# Substitutions in an antibody Fv against a DUF2267 protein

The surface this antibody covers is a short loop and the helical faces beside it, on a DUF2267 domain-containing protein from the Rhizobium/Agrobacterium group. The loop offers a methionine, a threonine and exposed backbone, and the helices add a rim of charged side chains. All structures and binding outcomes here are computed predictions, and none comes from an assay.

Target sequence: MPMPLEYRQASADFDAFMKDLVATSMLTSSHQAYTMLQAVLQVFRRRLTAAEAISFANVLPPVLRAIFVSDWDVESPRVPFAQRDALMKEVRAFRHEHNLSTETAIEEVTSTIRRHVDPAAFDRVMKTLSDEARGFWSMGSV

Starting Fv: VH: QVQLQESGPGLVKPSETLSLTCTVSGFIGIGTLTHWVRQAPGKGLEWLGVINYSGKTKYNTPFTSRLTISVDTSKNQFSLKLSSVTAADTAVYYCAREEDNSLKHWGQGTLVTVSS VL: EIVLTQSPDFQSVTPKEKVTITCRASQSVGRQLHWYQQKPDQSPKLLIKHASTLLSGIPSRFSGSGSGTDFTLTINSLEAEDAATYYCQQYFQIRTTFGQGTKLEIK

Predicted structure:
């Protein structure tokens, strides 16, 4: 196969991801779920160097990879990781006029992403990142 | 083909708890949502609530204090409990599976009568 | 809460006539509006999803239109088997609601 299968299936894989995320979050449209996904990804991205962000992006499905790096000003100041409550406030404040992110958005995006990536590859990249970065995508007791 | 079937007692005394089970044949998995809807005799459809695979719920506002919806994925079953029932809770109760944000698959319904 | 108001509540109809049922939402629901048919002593049956998408196996005489707040279900050349109660449903919000229903009877 001269082209990776993931690119041939990218649209179908993204549709499946979004259907899963909509049902997991109990949002009522893919548009609402997209804004939540975007918010969670951007809150995480702000804490990464460009090299870390590329490493993380490489384990995402192709469309999520594109969303993760889209509209990124790599020269923006990096911010430190914060407690989960503060991270959730940032997620819900993202595009606040149109953002219907749930109170558990990071957890819902995390569980959905983990179902749609190669778990070994994801864990391998997580080991190369900080403890706080790993904690961001931790399901805790789930 | 997904099929749903409601079961439970057809008669419940006032002030007691109405308890129903929805048994699903076919796939229950991540990304599925199951709804409960009721219909009083001669009346319209009334949405009660929804549950996802992981047990997260949303309830219709008037029922939030009396309604519990739960799931047992090992048995392919969803449950509904409505506490402190009155004659106004007499209805046919349906479970329905959502597909593409619409209620495509419905059970046959079960009549529950609240009477002394 | 999004209230759906159907019109008419009841209509006595002659076979082969065109029938139009309307649903008005109290606020915009985009295209997140669905139509159901319910015959006596039967479960509701999904006819049309997302305002205008006809389900597989539903006769082509059924059609839906509208977006935002004003929606229409049309039965083009009514048949006797179409005598039923019809409901619209919005699923723009997770707390979904149904219209009050429109009953069609055969004259």
């Amino acid at each position: 196969m001269p082209m990776p299968l993931e690119y041939r299936q990218a649209s179908a894989d993204f549709d499946a991801f979004m259907k899963d995320l909509v049902a997991t979050s109990m949002l009522t449209s893919s548009h609402q779920a997209y804004t939540m996904l975007q918010a969670v990804l951007q809150v995480f991205r702000r804490r990464l160097t460009a090299a870390e962000a590329i490493s993380f992006a490489n384990v995402l499905p192709p469309v999520l990879r594109a969303i993760f790096v889209s509209d990124w000003d790599v020269e923006s100041p990096r911010v430190p990781f914060a407690q989960r409550d503060a991270l959730m406030k940032e997620v819900r404040a993202f595009r606040h006029e149109h953002n219907l992110s749930t109170e558990t958005a990071i957890e819902e995006v995390t569980s959905t992403i983990r179902r749609h990536v190669d778990p070994a590859a994801f864990d391998r990249v997580m080991k190369t990142l900080s403890d706080e970065a790993r904690g961001f995508w931790s399901m805790g007791s789930v | 083909q997904v099929q749903l079937q409601e079961s439970g007692p057809g008669l419940v005394k006032p002030s007691e708890t109405l308890s129903l089970t929805c048994t699903v044949s076919g796939f229950i998995g991540i990304g599925t949502l199951t709804h409960w809807v009721r219909q009083a005799p001669g009346k319209g459809l009334e949405w009660l609530g929804v549950i996802n695979y992981s047990g997260k719920t949303k309830y219709n506002t008037p029922f939030t204090s009396r309604l519990t919806i739960s799931v047992d994925t090992s048995k392919n079953q969803f449950s509904l409990k409505l506490s402190s029932v009155t004659a106004a809770d007499t209805a046919v109760y349906y479970c329905a599976r959502e597909e593409d944000n619409s209620l495509k698959h419905w059970g046959q319904g079960t009549l529950v009568t609240v009477s002394s | 809460e999004i209230v759906l108001t159907q019109s008419p509540d009841f209509q006595s109809v002659t076979p082969k006539e065109k029938v139009t049922i309307t649903c008005r939402a109290s606020q915009s629901v985009g295209r997140q509006l669905h139509w159901y048919q319910q015959k006596p002593d039967q479960s509701p049956k999904l006819l049309i999803k997302h305002a205008s998408t006809l389900l597989s196996g539903i006769p082509s005489r059924f059609s839906g239109s509208g977006s935002g707040t004003d929606f229409t279900l049309t039965i083009n050349s009514l048949e006797a088997e179409d005598a039923a109660t019809y409901y619209c449903q919005q699923y723009f919000q997770i707390r979904t609601t149904f219209g009050q229903g429109t009953k069609l009877e055969i004259k």

Binder residues carry H: or L: for the heavy or light chain, and target residues have no prefix. Numbering runs sequentially along each chain and follows no antibody scheme.

In the starting model, H:Leu33, H:Val50, H:Lys56 and L:Ile94 surround the loop's Met26, while the light chain holds Thr28. H:Asn52 hydrogen-bonds to the backbone of the helical Ala23 and Thr24, and H:Lys56 forms a salt bridge with Glu108. Each mutant is made from, and compared with, the best design so far, called the parent sequence.

## H:Lys58Asp

The H:Lys58Asp mutant is predicted to lose affinity. This CDR-H2 lysine only grazes Met26, and with aspartate the complex cannot be modelled reliably. A short carboxylate may be a poorer neighbour for methionine than lysine's long aliphatic stem, or the charge reversal may matter. Lysine stays.

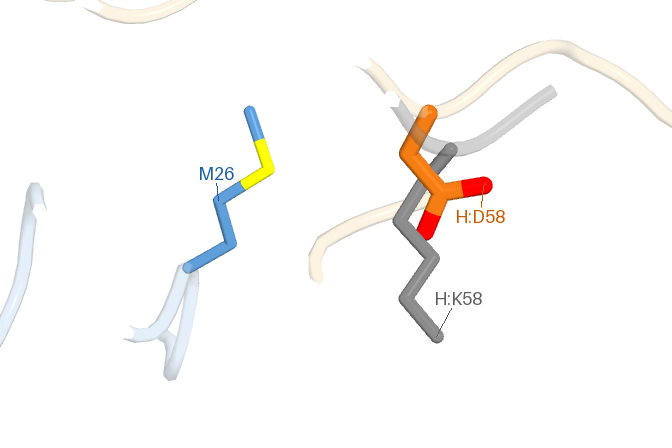
H:Lys58Asp beside Met26, with the old side chain in gray, the new one in orange and the target in blue. Here and below, any dashes link polar atoms that lie close in one sampled model; the text follows the consensus of the predictions, so the two can differ.

## L:Phe92Tyr

L:Phe92Tyr gives a worse predicted binder and is dropped. The CDR-L3 phenylalanine hydrogen-bonds to Thr28 through its backbone, which tyrosine could also do. The mutant has no dependable pose, so the contacts do not explain the cost of the added hydroxyl.

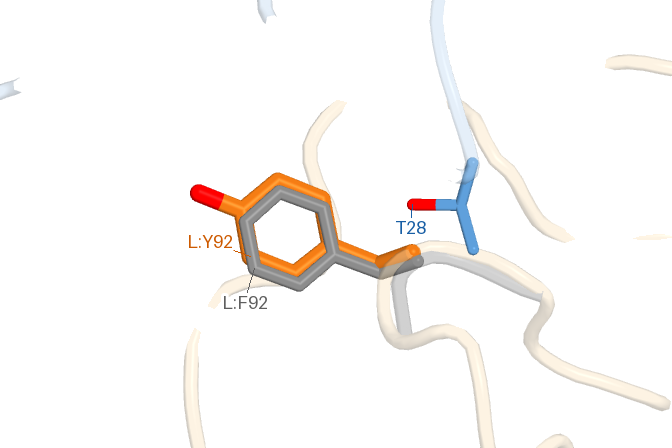
L:Phe92Tyr near Thr28, with the mutant laid onto the earlier design's pose.

## L:Tyr91Leu + L:Ile94Val

With L:Tyr91Leu + L:Ile94Val, computed recognition of the target is poorer. In the parent sequence both CDR-L3 side chains rest against Thr28, and the isoleucine also meets Met26. The mutant's placement is uncertain. Smaller side chains plausibly cover the loop less well, though neither substitution can be blamed alone. Neither is kept.

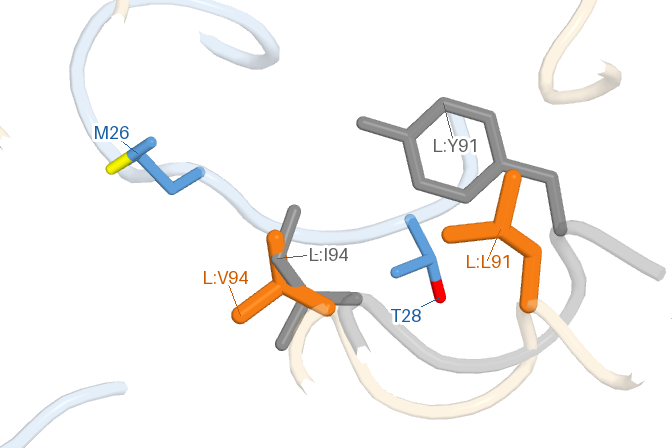
L:Tyr91Leu + L:Ile94Val with Met26 and Thr28.

## H:Gly31Thr

The H:Gly31Thr mutant gains predicted affinity and becomes the parent sequence. Glycine in CDR-H1 only brushes Asp20 and Ala23, whereas threonine lies against Lys19 and Asp20. Having a side chain on this helix seems to outweigh the accompanying loss of packing between H:Ile30 and Arg115.

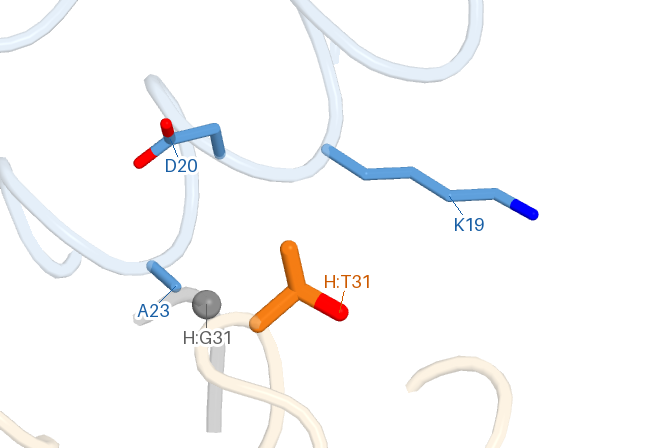
H:Gly31Thr with Lys19, Asp20 and Ala23.

## H:Thr57Gln

H:Thr57Gln makes a worse binder in the prediction, so threonine stays. It has only marginal contact with Met26, and the mutant yields no trustworthy complex. The β-branched threonine may support the shape of CDR-H2, but the contacts themselves offer no explanation.

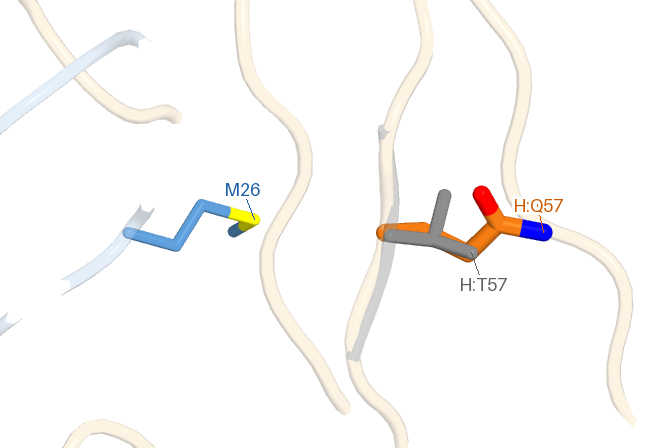
H:Thr57Gln near Met26, with the mutant superposed on the earlier design's pose.

## H:Ile30Arg

In the H:Ile30Arg mutant, modelled recognition is better, and the arginine is carried forward. The CDR-H1 isoleucine by now only skims Asp20, Ala23 and Arg115. Arginine packs against Arg115 despite their like charges, while H:Tyr53 loses its hydrogen bonds to Thr24 and Arg115 and its packing on the latter. Guanidinium groups can stack, which might account for a gain that the contacts otherwise make surprising.

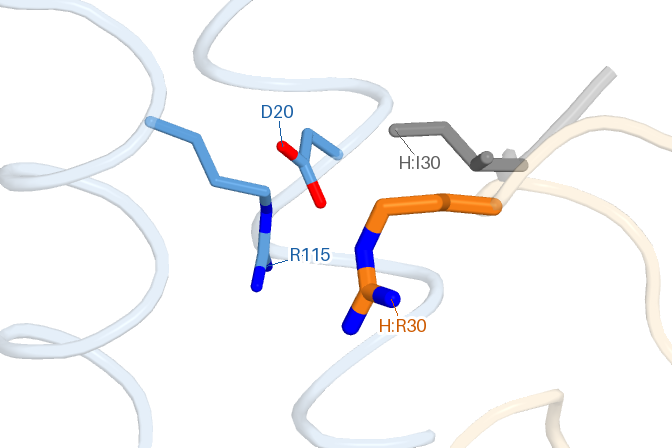
H:Ile30Arg with Asp20 and Arg115.

## H:Arg30Leu + L:Phe92Leu

The H:Arg30Leu + L:Phe92Leu mutant suffers a large loss of predicted affinity and is discarded. It replaces both the arginine lying against Arg115 and the phenylalanine whose backbone bonds to Thr28, and no reliable pose emerges. Both positions have already proved sensitive, so either or both could be responsible.

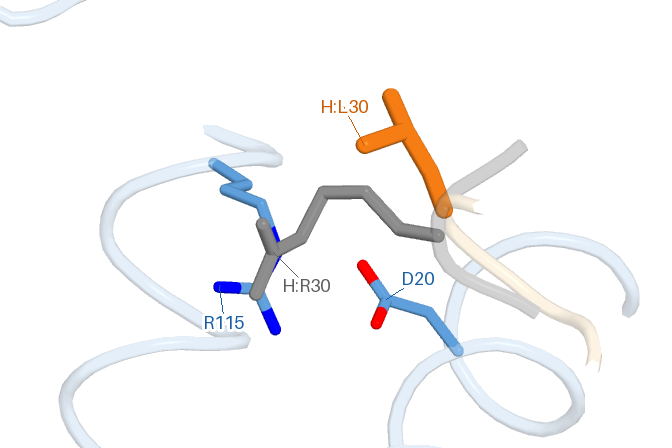
The H:Arg30Leu substitution with Asp20 and Arg115.

## H:Val50Tyr

H:Val50Tyr brings essentially no change in predicted binding. Valine in CDR-H2 sits against Met26, whereas tyrosine just reaches Thr24 in a different pose. The ring may be too bulky for the original arrangement, so the tie does not show that the two are interchangeable. Valine stays.

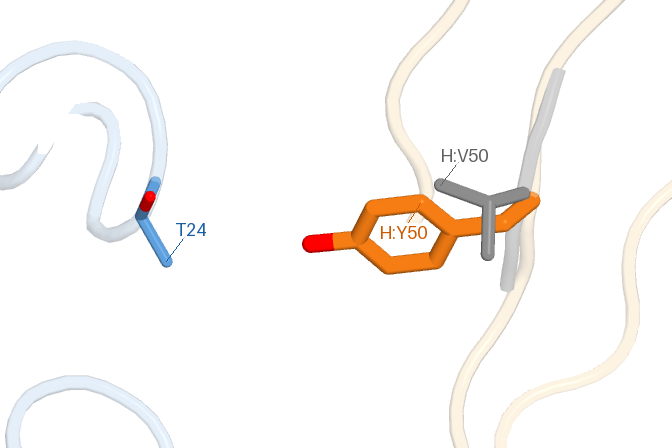
H:Val50Tyr near Thr24, with the old binder laid onto the new pose.

## H:Thr31Glu

With H:Thr31Glu, computed recognition is intact. Glutamate keeps the packing against Lys19 but gives up that against Asp20. Any attraction to the lysine may be offset by the neighbouring aspartate, and the parent sequence is unchanged.

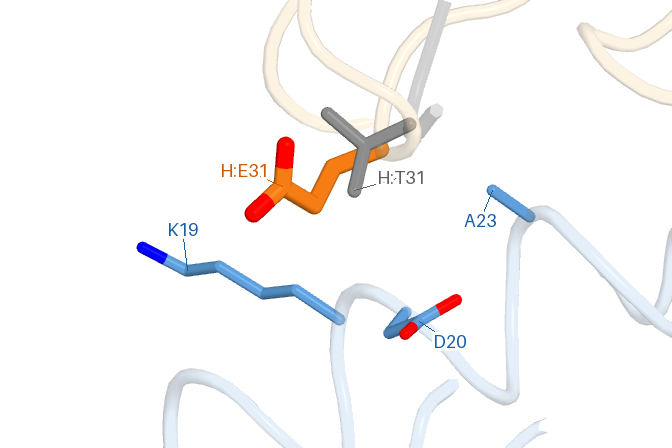
H:Thr31Glu with Lys19, Asp20 and Ala23.

## H:Thr31Val

The H:Thr31Val mutant keeps its predicted affinity without displacing the parent sequence. Valine has nearly threonine's shape and likewise contacts Lys19 and Asp20, so the hydroxyl looks dispensable. Threonine, glutamate and valine all pack against Lys19, which is probably what this position contributes.

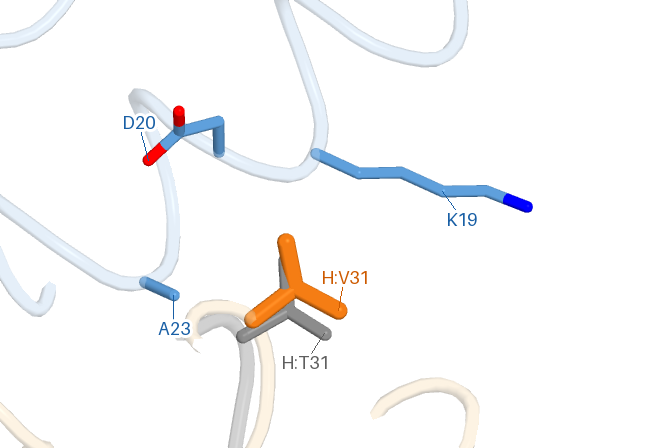
H:Thr31Val with Lys19, Asp20 and Ala23.

## H:Lys58Arg

H:Lys58Arg leaves modelled binding about the same and is not adopted. The lysine now packs against Met26, and arginine does too, although H:Lys56 loses its hydrogen bond to the Ser25 backbone. Taken with the aspartate mutant, this suggests that a long, positively charged side chain suits the position.

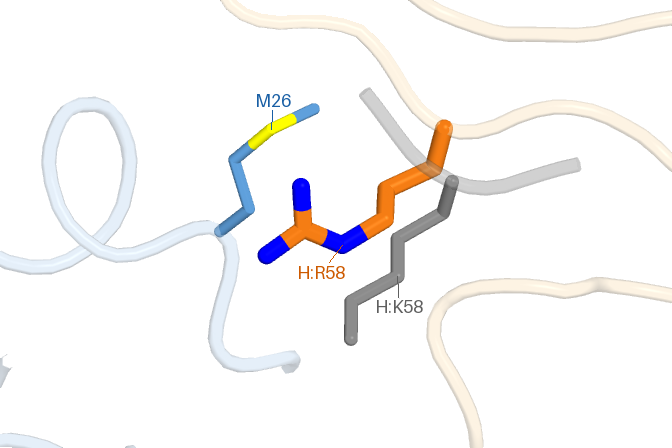
H:Lys58Arg beside Met26.

## L:Gln32Asn + L:Ile94Phe

In the L:Gln32Asn + L:Ile94Phe mutant, predicted recognition is poorer. The shorter asparagine in CDR-L1 loses glutamine's hydrogen bond to the Thr28 backbone. Phenylalanine only grazes Thr28, where isoleucine fits against both Met26 and Thr28. A new bond from H:Lys58 to the Met26 backbone apparently fails to compensate. The two effects cannot be separated, and both substitutions are dropped.

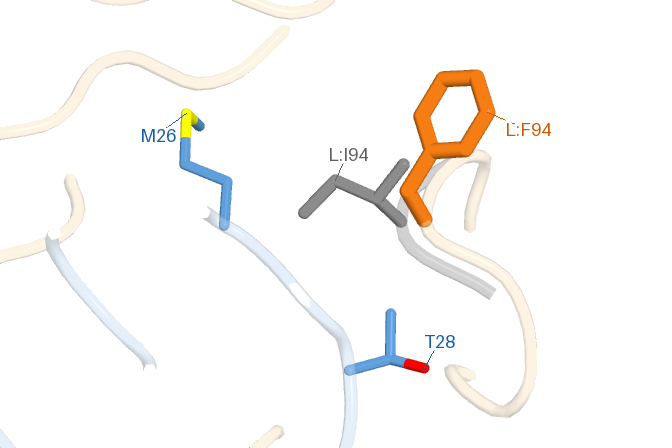
The L:Ile94Phe substitution with Met26 and Thr28.

## H:Ser54Asp

H:Ser54Asp gives a better predicted binder and joins the parent sequence. Serine in CDR-H2 has no persistent contact with the target, and aspartate only brushes Thr24. So slight a contact does not explain the gain, which might come from loop conformation or longer-range electrostatics.

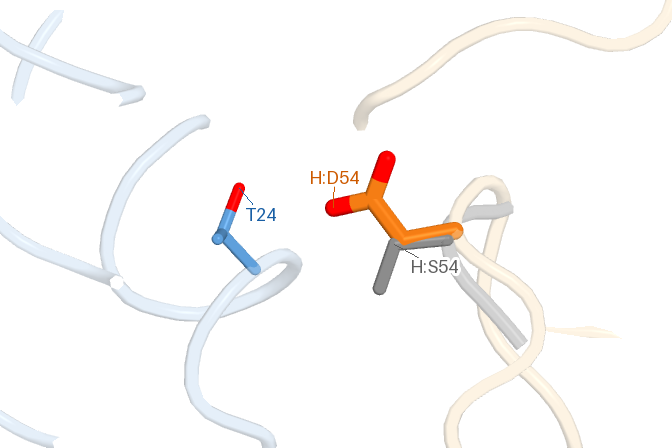
H:Ser54Asp near Thr24.

## H:Asn52Leu

With H:Asn52Leu, recognition is expected to stay about level. Asparagine bonds to the Ala23 and Thr24 backbone and lies against Met26. Leucine's side chain cannot make those bonds and instead packs against Thr24 in a changed pose. This looks like an alternative fit of similar quality, and asparagine is retained.

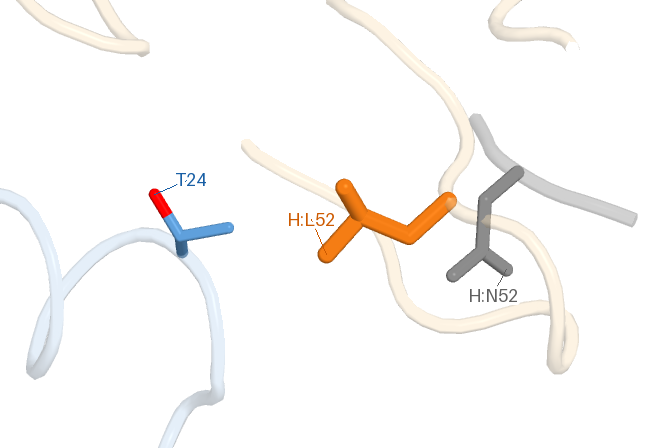
H:Asn52Leu near Thr24, with the old binder superposed on the new pose.

## H:Thr32Gln + H:Ser102Pro

The H:Thr32Gln + H:Ser102Pro mutant makes a large gain in predicted affinity, and both substitutions are kept. Neither position, in CDR-H1 and CDR-H3 respectively, has a steady target contact before or after. Elsewhere, the L:Phe92 backbone gains a hydrogen bond to the target's Gln32, and H:Thr31 stops packing against Asp20. The effect is presumably indirect, perhaps through proline stiffening CDR-H3, but neither substitution is tested alone.

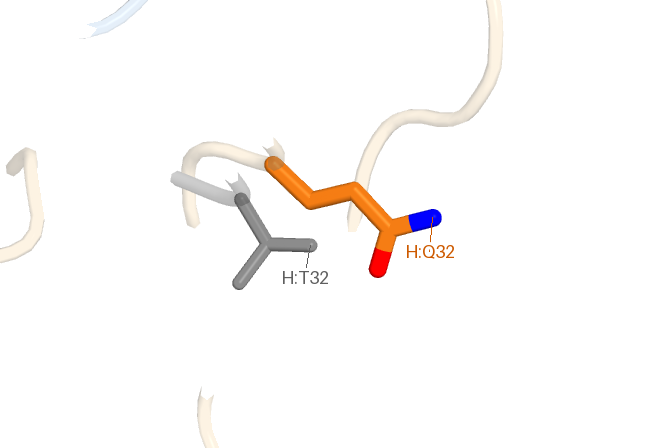
The H:Thr32Gln substitution, with no target residue close enough to be drawn.

## What this target wants from a binder

The best design carries H:Ile30Arg + H:Gly31Thr + H:Thr32Gln + H:Ser54Asp + H:Ser102Pro. It is predicted to bind far better than the starting Fv, with a confidently modelled interface.

Final Fv: VH: QVQLQESGPGLVKPSETLSLTCTVSGFIGRTQLTHWVRQAPGKGLEWLGVINYDGKTKYNTPFTSRLTISVDTSKNQFSLKLSSVTAADTAVYYCAREEDNPLKHWGQGTLVTVSS VL: EIVLTQSPDFQSVTPKEKVTITCRASQSVGRQLHWYQQKPDQSPKLLIKHASTLLSGIPSRFSGSGSGTDFTLTINSLEAEDAATYYCQQYFQIRTTFGQGTKLEIK

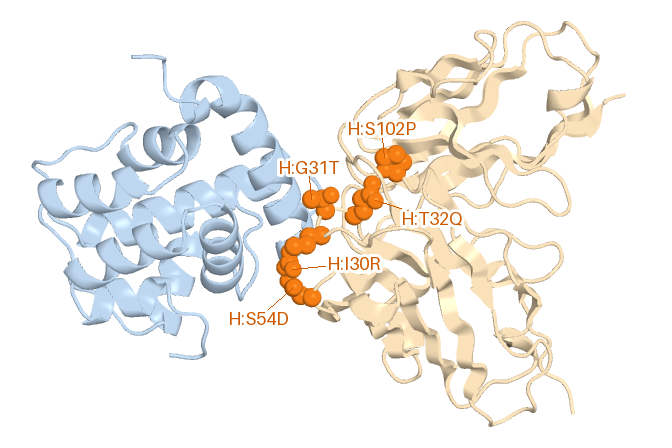
The whole final complex, with the target in pale blue, the binder in pale orange and the side chains that differ from the start as orange spheres.

The predictions favor a binder that encloses Met26 and hydrogen-bonds to the backbone on either side of it. Met26 takes aliphatic surface from H:Leu33, H:Val50, L:Ile94 and a long basic residue at H:58, while H:Asn52 bonds to Ala23 and Thr24. Thr28 is held by the amide side chains of L:Gln32 and H:Asn101, the backbone of L:Tyr91 and L:Phe92, and packing from L:Tyr91 and L:Ile94.

At the rim, they favor arginine at H:30 against Arg115, a side chain at H:31 that reaches Lys19, and aspartate at H:54, with H:Lys56 still paired to Glu108. Away from the contact surface, they favor H:Gln32 together with H:Pro102.

They disfavor aspartate at H:58, glutamine at H:57 and tyrosine at L:92, while tyrosine at H:50 or leucine at H:52 shifts the pose for no gain. The light-chain residues around Thr28 are best left alone, since every mutant that alters them is predicted to bind worse.